Sequence changes in a minibinder against a cysteine methyltransferase

The target is a cysteine methyltransferase from the Terrabacteria group.

Target sequence: MRAGRGDLPRSRRAARAQGASPSRDSPARGRAEAILERIRDIPPGHVQAYSDIDPHAPRLVGRILATTHEDVPWHRVVHADGSIPKGQRQRELLLREGVPMRGDRVDIDRARA

Starting binder sequence: ELLKLLKKIFIVRPYLAYNFYDLVEQVAKNPKLFDDKIGPFLMGLAESGKISPEDATKLYSLMKEIFSKNPKAAKEFKKDFSEIEDIIIKKASQ

Predicted complex (target, then binder):
């Protein structure tokens, strides 16, 4: 039986030093895991822009957040100008964490992790 | 029973709960989206090992019945999940 359910557990920090990422079958999965790990590391009260997370592929960051089944603080990812892609819902979550705001936008210069 | 299952799945997964809320909103507005939105989400959680297949199947079936009835039932579900989300938000800000 193909019980390789543990086929993709990820302790990503162990692979950071040398493309030791075992992405032999899924190179894109290794990049997705790196993106997710950066997002996990955003502390409450702070944000990062999509381009902060992956400067080469900020739209990929958005696609990963839209499809992932990992429990990551997606609400802490905003646009570089501080605008909030998910609108009022995301804004409420950020406000509860004390993220500095400028009008309807995040004050990204102060909030950037 | 439904509330208990939702708490079991989402209390420890606050950010997935926030995503799930968005899917529920979409399906409440357009119930035809149920199979396209709720099914893949729960199956993805089960296949990735986040929840048991039994819990995924049970939640899917319970929600399918609710969302197949009428918009009022879907609206009540949305309200109940919103209360769970409030609990989750308080926990996550610690």
């Amino acid at each position: 039986m193909r019980a390789g359910r543990g086929d993709l557990p990820r302790s990503r920090r162990a692979a950071r030093a040398q493309g030791a990422s075992p992405s032999r079958d899924s190179p894109a999965r290794g990049r997705a895991e790196a993106i997710l790990e950066r997002i996990r590391d955003i502390p409450p009260g702070h944000v990062q822009a999509y381009s902060d997370i992956d400067p080469h592929a900020p739209r990929l960051v958005g696609r990963i957040l839209a499809t992932t089944h990992e429990d990551v603080p997606w609400h802490r990812v905003v646009h570089a100008d501080g605008s909030i892609p998910k609108g009022q819902r995301q804004r409420e979550l950020l406000l509860r964490e004390g993220v500095p705001m400028r009008g309807d936008r995040v004050d990204i210069d102060r909030a950037r992790a | 029973e439904l509330l208990k299952l939702l708490k079991k799945i989402f209390i420890v997964r606050p950010y997935l709960a926030y995503n799930f809320y968005d899917l529920v909103e979409q399906v409440a507005k357009n119930p035809k989206l149920f199979d396209d939105k709720i099914g893949p989400f729960l199956m993805g959680l089960a296949e990735s090992g986040k929840i048991s297949p039994e819990d995924a199947t049970k939640l899917y079936s319970l929600m399918k019945e609710i969302f197949s009835k009428n918009p009022k039932a879907a609206k009540e579900f949305k309200k109940d999940f919103s209360e769970i989300e409030d609990i989750i938000i308080k926990k996550a800000s610690q």

All structures and binding outcomes here are computed predictions, not laboratory measurements.

The first mutant changes binder Arg13 to Tyr and Asp86 to Met. Arg13 grazes target Asp71, while Asp86 has no steady contact. Predicted binding is stronger, and this mutant becomes the template, the best design so far and the basis for further changes. In a shifted pose, Tyr13 rests against target Asp71, Met86 brushes target Arg89, and binder Tyr18 gains target Lys86 and Arg89. The added packing may help, but neither change is isolated.

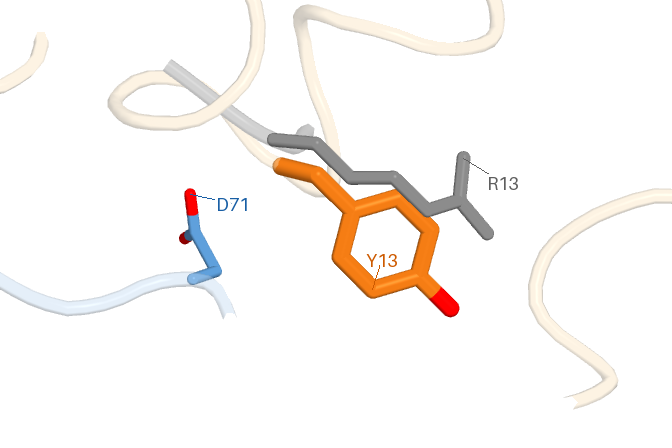
Arg13 to Tyr beside target Asp71, with the old side chain gray, the new one orange and the target blue. Here and below, any dashes link polar atoms that lie close in one sampled model; a bond that most other predictions lack is treated as absent in the text.

Binder Ser61, which makes no lasting target contact, is changed to Asn. Predicted binding weakens. Asn61 also lacks a partner, and the contacts do not explain why hydrogen bonds to target Leu65 and Arg96 disappear elsewhere.

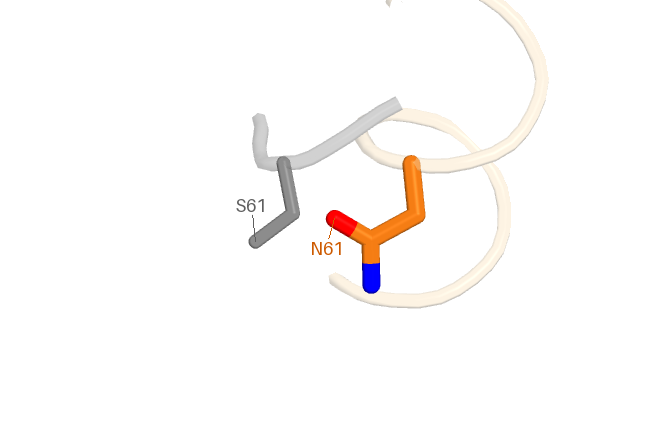
Ser61 to Asn, with no target residue close enough to show.

The next mutant combines binder Tyr18 to Leu, Asp22 to Asn and Ile89 to Tyr. Tyr18 lies against target Trp74, Lys86 and Arg89, Ile89 meets target Leu93, and Asp22 has no steady partner. Predicted binding is much weaker. The pose shifts, and Leu18 keeps target Trp74 but trades Lys86 and Arg89 for Leu93. That rearrangement may outweigh the hydrogen bonds Tyr89 gains to target His75 and Glu97.

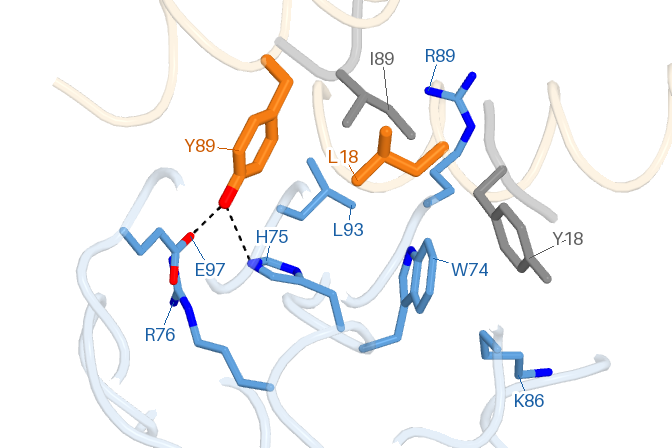
Ile89 to Tyr and Tyr18 to Leu among target Trp74, His75, Lys86, Arg89, Leu93 and Glu97.

Binder Tyr13, resting on target Asp71, reverts to Arg, while Leu23, without a steady contact, becomes Phe. The pair gives far weaker predicted binding. Arg13 still meets target Asp71 and Phe23 grazes target Ala66. Contacts with target Leu65, His69 and Arg89 are lost elsewhere, for no evident local reason.

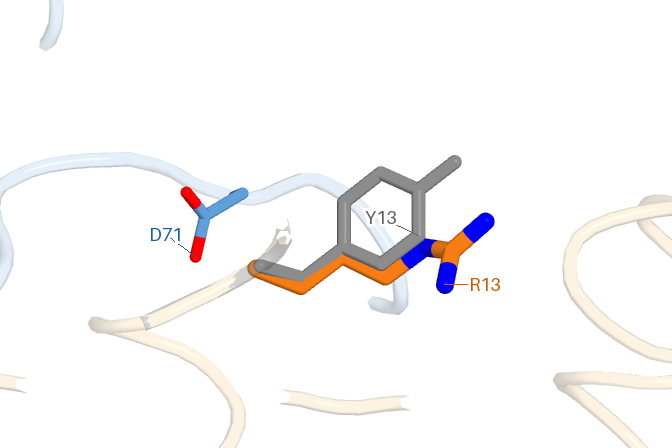
Tyr13 to Arg beside target Asp71.

Another mutant changes binder Pro14 to Tyr, Leu16 to Arg and Ala56 to Val. Pro14 brushes target Asp71, Leu16 covers target His69 to Asp71, and Ala56 has no stable contact. Predicted binding is much weaker, and the binder cannot be placed reliably. Replacing proline and adding a charge at the start of its second helix may disturb the fit to this target loop.

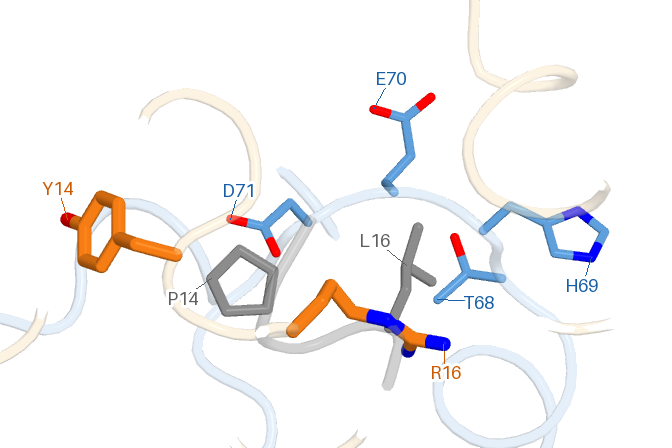
Leu16 to Arg and Pro14 to Tyr near target Thr68, His69, Glu70 and Asp71.

Binder Leu16 to Ala is then combined with Leu23 to Phe and Met43 to Glu. Of the old residues, only Leu16 steadily touches the target, along His69 to Asp71. Predicted binding strengthens, and all three changes enter the template. Ala16 keeps the backbone hydrogen bond to target Asp71, Phe23 meets target Thr67, and binder Asn19 and Gly44 gain hydrogen bonds to target Thr68 and His69, respectively. The smaller alanine may let the loop settle closer, although its contribution is not isolated.

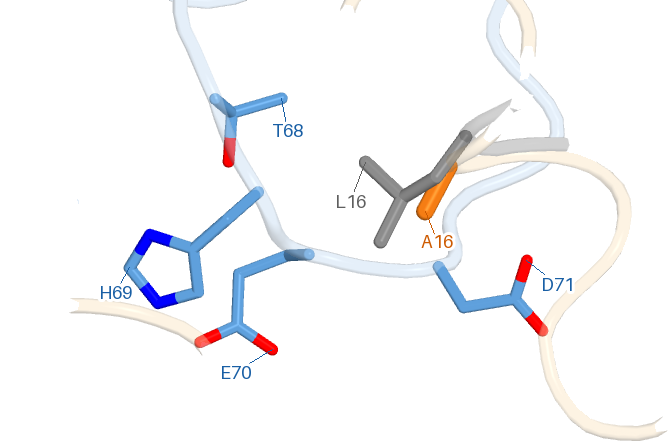
Leu16 to Ala near target Thr68, His69, Glu70 and Asp71.

On this template, Asn19 becomes His and Phe23 becomes Trp. Asn19 hydrogen-bonds to the target backbone at Leu65 and Thr68 and touches Ala66, while Phe23 lies on target Thr67. Much weaker predicted binding follows, with no dependable pose. Both replacements are larger and may crowd this stretch of the target.

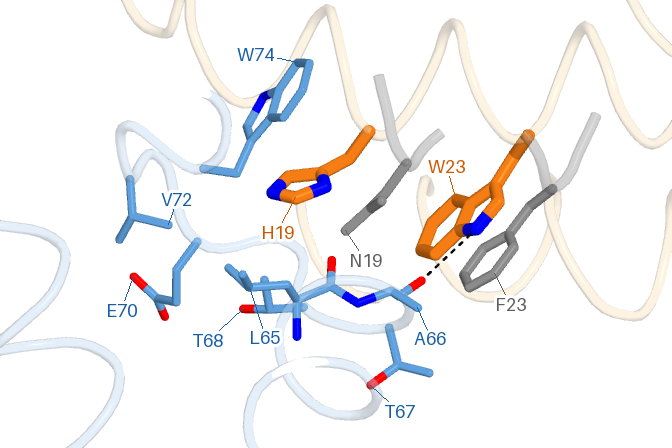
Asn19 to His and Phe23 to Trp near target Leu65, Ala66, Thr67 and Thr68.

Binder Phe41 to Glu and Lys90 to Asn replace residues that lean on target His69 and Arg96, respectively. Lys90 also makes a backbone hydrogen bond to that arginine. Binding is predicted to be far weaker, and the binder's placement becomes uncertain. Losing an aromatic ring and a long side chain plausibly removes packing at both sites.

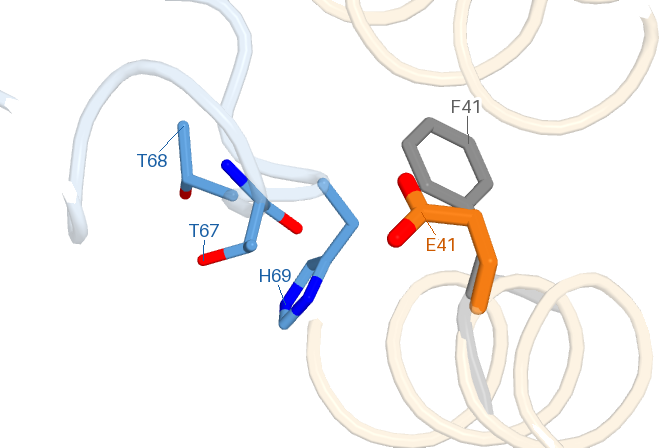
Phe41 to Glu, overlaid on the template's pose, near target Thr67, Thr68 and His69.

The next mutant carries binder Tyr13 to Phe, Tyr15 to Arg and Met86 to Val. Tyr13 touches target Asp71, Tyr15 spans target Asp71 to His75, and Met86 grazes target Arg89. Predicted binding is much weaker, and no reliable pose emerges. Loss of the broadly engaged Tyr15 ring is a likely cause, though the other changes may contribute.

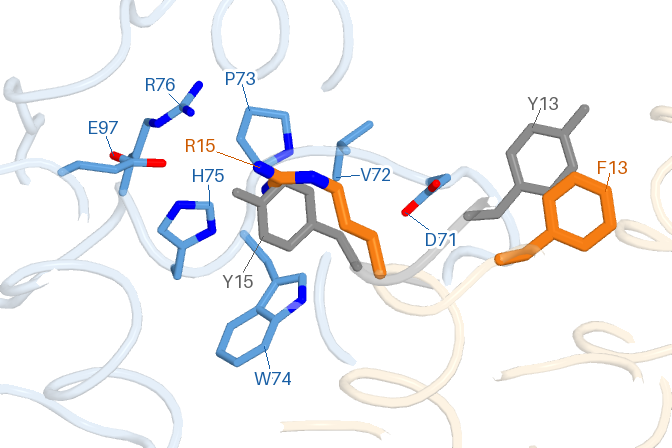
Tyr15 to Arg and Tyr13 to Phe along target Asp71 to Arg76.

Binder Asp22, still without a steady target contact, is now changed to Asn alone. Predicted binding is stronger, and the change joins the template. Asn22 has no steady partner either, but binder Phe41 gains target Thr68 and binder Ile89 gains target Trp74. Removing a negative charge near the interface may help indirectly. The earlier mutant containing Asn22 therefore probably suffers from its other changes.

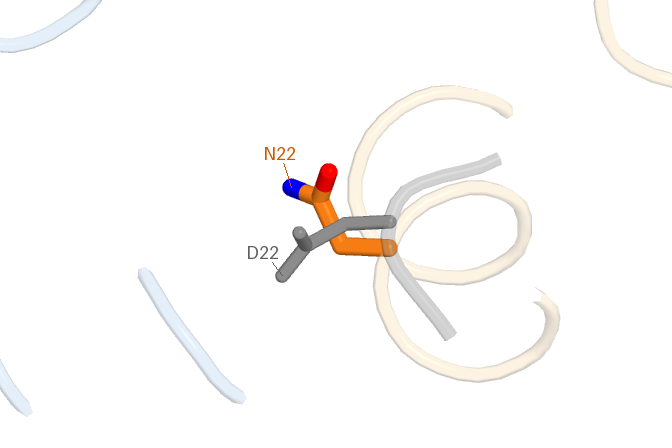
Asp22 to Asn, with no target residue near enough to draw.

Binder Tyr13 to Arg is paired with Ser82 to Glu. Tyr13 sits against target Asp71, and Ser82 lightly touches target Arg89. Predicted binding is essentially unchanged, so the template stays. Both new residues keep those contacts, and losses elsewhere, including the salt bridge from binder Lys50 to target Glu70, appear tolerable here.

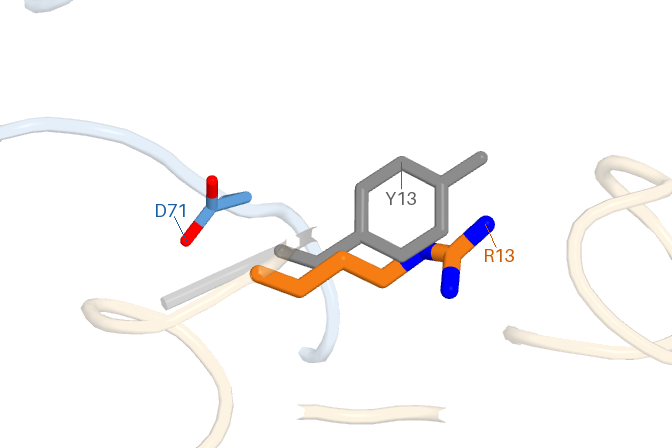
Tyr13 to Arg next to target Asp71.

Another mutant changes binder Val12 to Met, Gly44 to Tyr and Glu47 to His. Val12 grazes target Asp71, the Gly44 backbone hydrogen-bonds to target His69, and Glu47 has no lasting contact. Predicted binding becomes far weaker. Tyr44 reaches target His69 and Glu70, but the pose shifts and binder Asn19, Phe41 and Leu45 lose packing on target Ala66, Thr68 and His69, respectively. The new ring may wedge the surfaces apart.

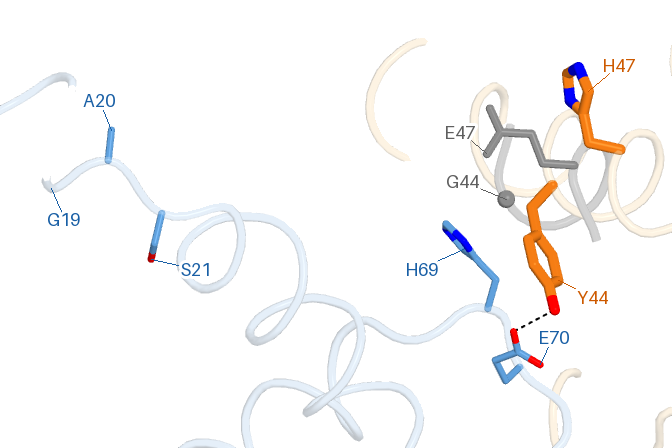
Gly44 to Tyr and Glu47 to His near target Gly19 to Ser21, His69 and Glu70.

Binder Gly44 to Tyr is also combined with Tyr13 to Ser, altering residues that touch target His69 and Asp71, respectively. Predicted binding is again much weaker. Ser13 keeps target Asp71 and Tyr44 meets target His69 and Glu70, but the pose moves and the same packing is lost. The repetition points to bulk at binder position 44 as the likely problem.

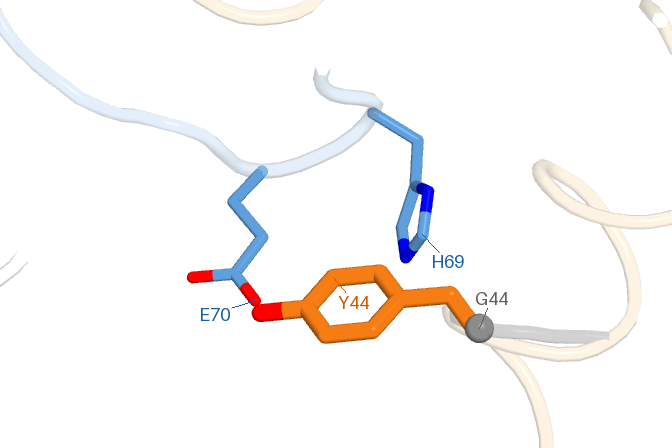
Gly44 to Tyr near target His69 and Glu70, with the template overlaid on the new pose.

Binder Tyr13 to Arg and Ser82 to Glu return together with Ile87 to Glu. Tyr13 meets target Asp71, Ser82 skims target Arg89, and Ile87 has no steady contact. The result is far weaker predicted binding. Arg13 holds its contact in a shifted pose, but Glu82 leaves target Arg89 and binder Tyr18 loses target Lys86. Because the first two changes are neutral together, Glu87 is implicated, perhaps because its charge disrupts the binder's own hydrophobic packing.

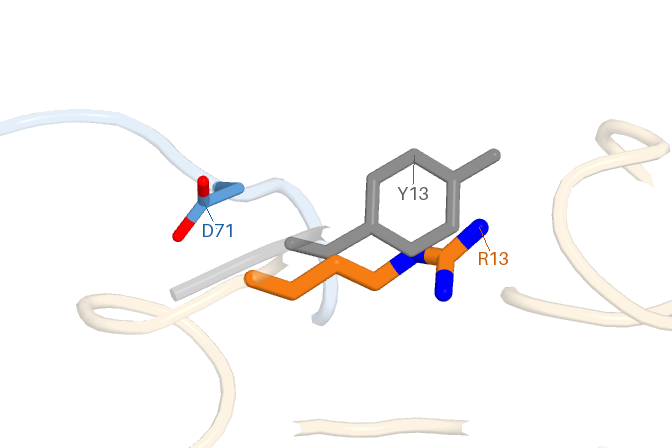
Tyr13 to Arg beside target Asp71, with the template overlaid on the new pose.

Binder Tyr18, which lies against target Trp74, Lys86 and Arg89, is changed to Leu alone. Predicted binding weakens sharply. As before, the pose shifts and Leu18 contacts target Trp74 and Leu93. The longer aromatic side chain is probably needed to reach from the tryptophan to the two basic residues.

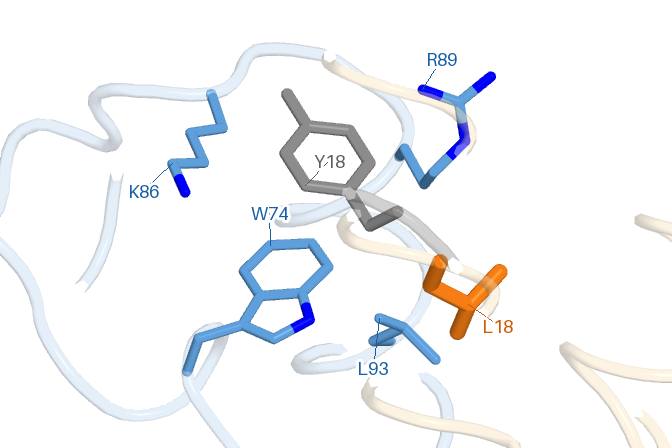
Tyr18 to Leu among target Trp74, Lys86, Arg89 and Leu93.

Binder Tyr15 to Asn is paired with Glu85 to Met. Tyr15 covers target Asp71 to His75, and Glu85 forms a salt bridge with target Arg89. Predicted binding is much weaker. Asn15 keeps the backbone hydrogen bonds and adds a bond to target Asp71, but loses target Pro73 and His75, while Met85 has no steady contact. The missing ring, the missing charge pair or both may be responsible.

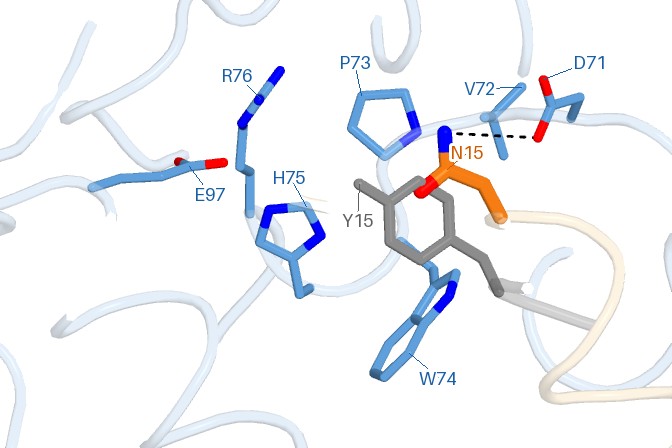
Tyr15 to Asn along target Asp71 to Arg76.

The best design carries Arg13 to Tyr, Leu16 to Ala, Asp22 to Asn, Leu23 to Phe, Met43 to Glu and Asp86 to Met. Its interface is confidently modelled, and its predicted binding is much stronger than that of the starting binder.

Final binder sequence: ELLKLLKKIFIVYPYAAYNFYNFVEQVAKNPKLFDDKIGPFLEGLAESGKISPEDATKLYSLMKEIFSKNPKAAKEFKKDFSEIEMIIIKKASQ

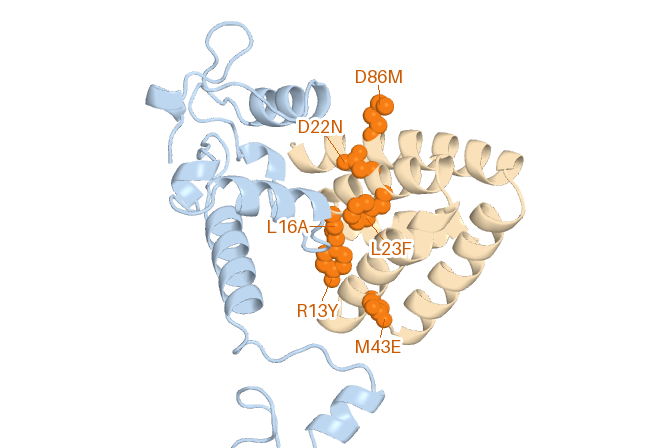
The final complex, with the target pale blue, the binder pale orange and the changed side chains as orange spheres.

The predictions favor a binder that fits closely along target Leu65 to His75 and also reaches the helix bearing Arg89, Leu93 and Arg96. On the binder, aromatic Tyr18 has the most direct support. Combined changes suggest keeping rings at 15 and 41, Asn19 for hydrogen bonds to the target backbone, and acidic Glu85 opposite target Arg89. The favored binder also has small residues at 16 and 44, neutral Asn22, Phe23 against target Thr67, and hydrophobic Ile89 against target Trp74 and Leu93. The predictions disfavor leucine at binder position 18, bulk at 44, asparagine at 61 and a negative charge at 87, even though the last two make no steady contact with the target.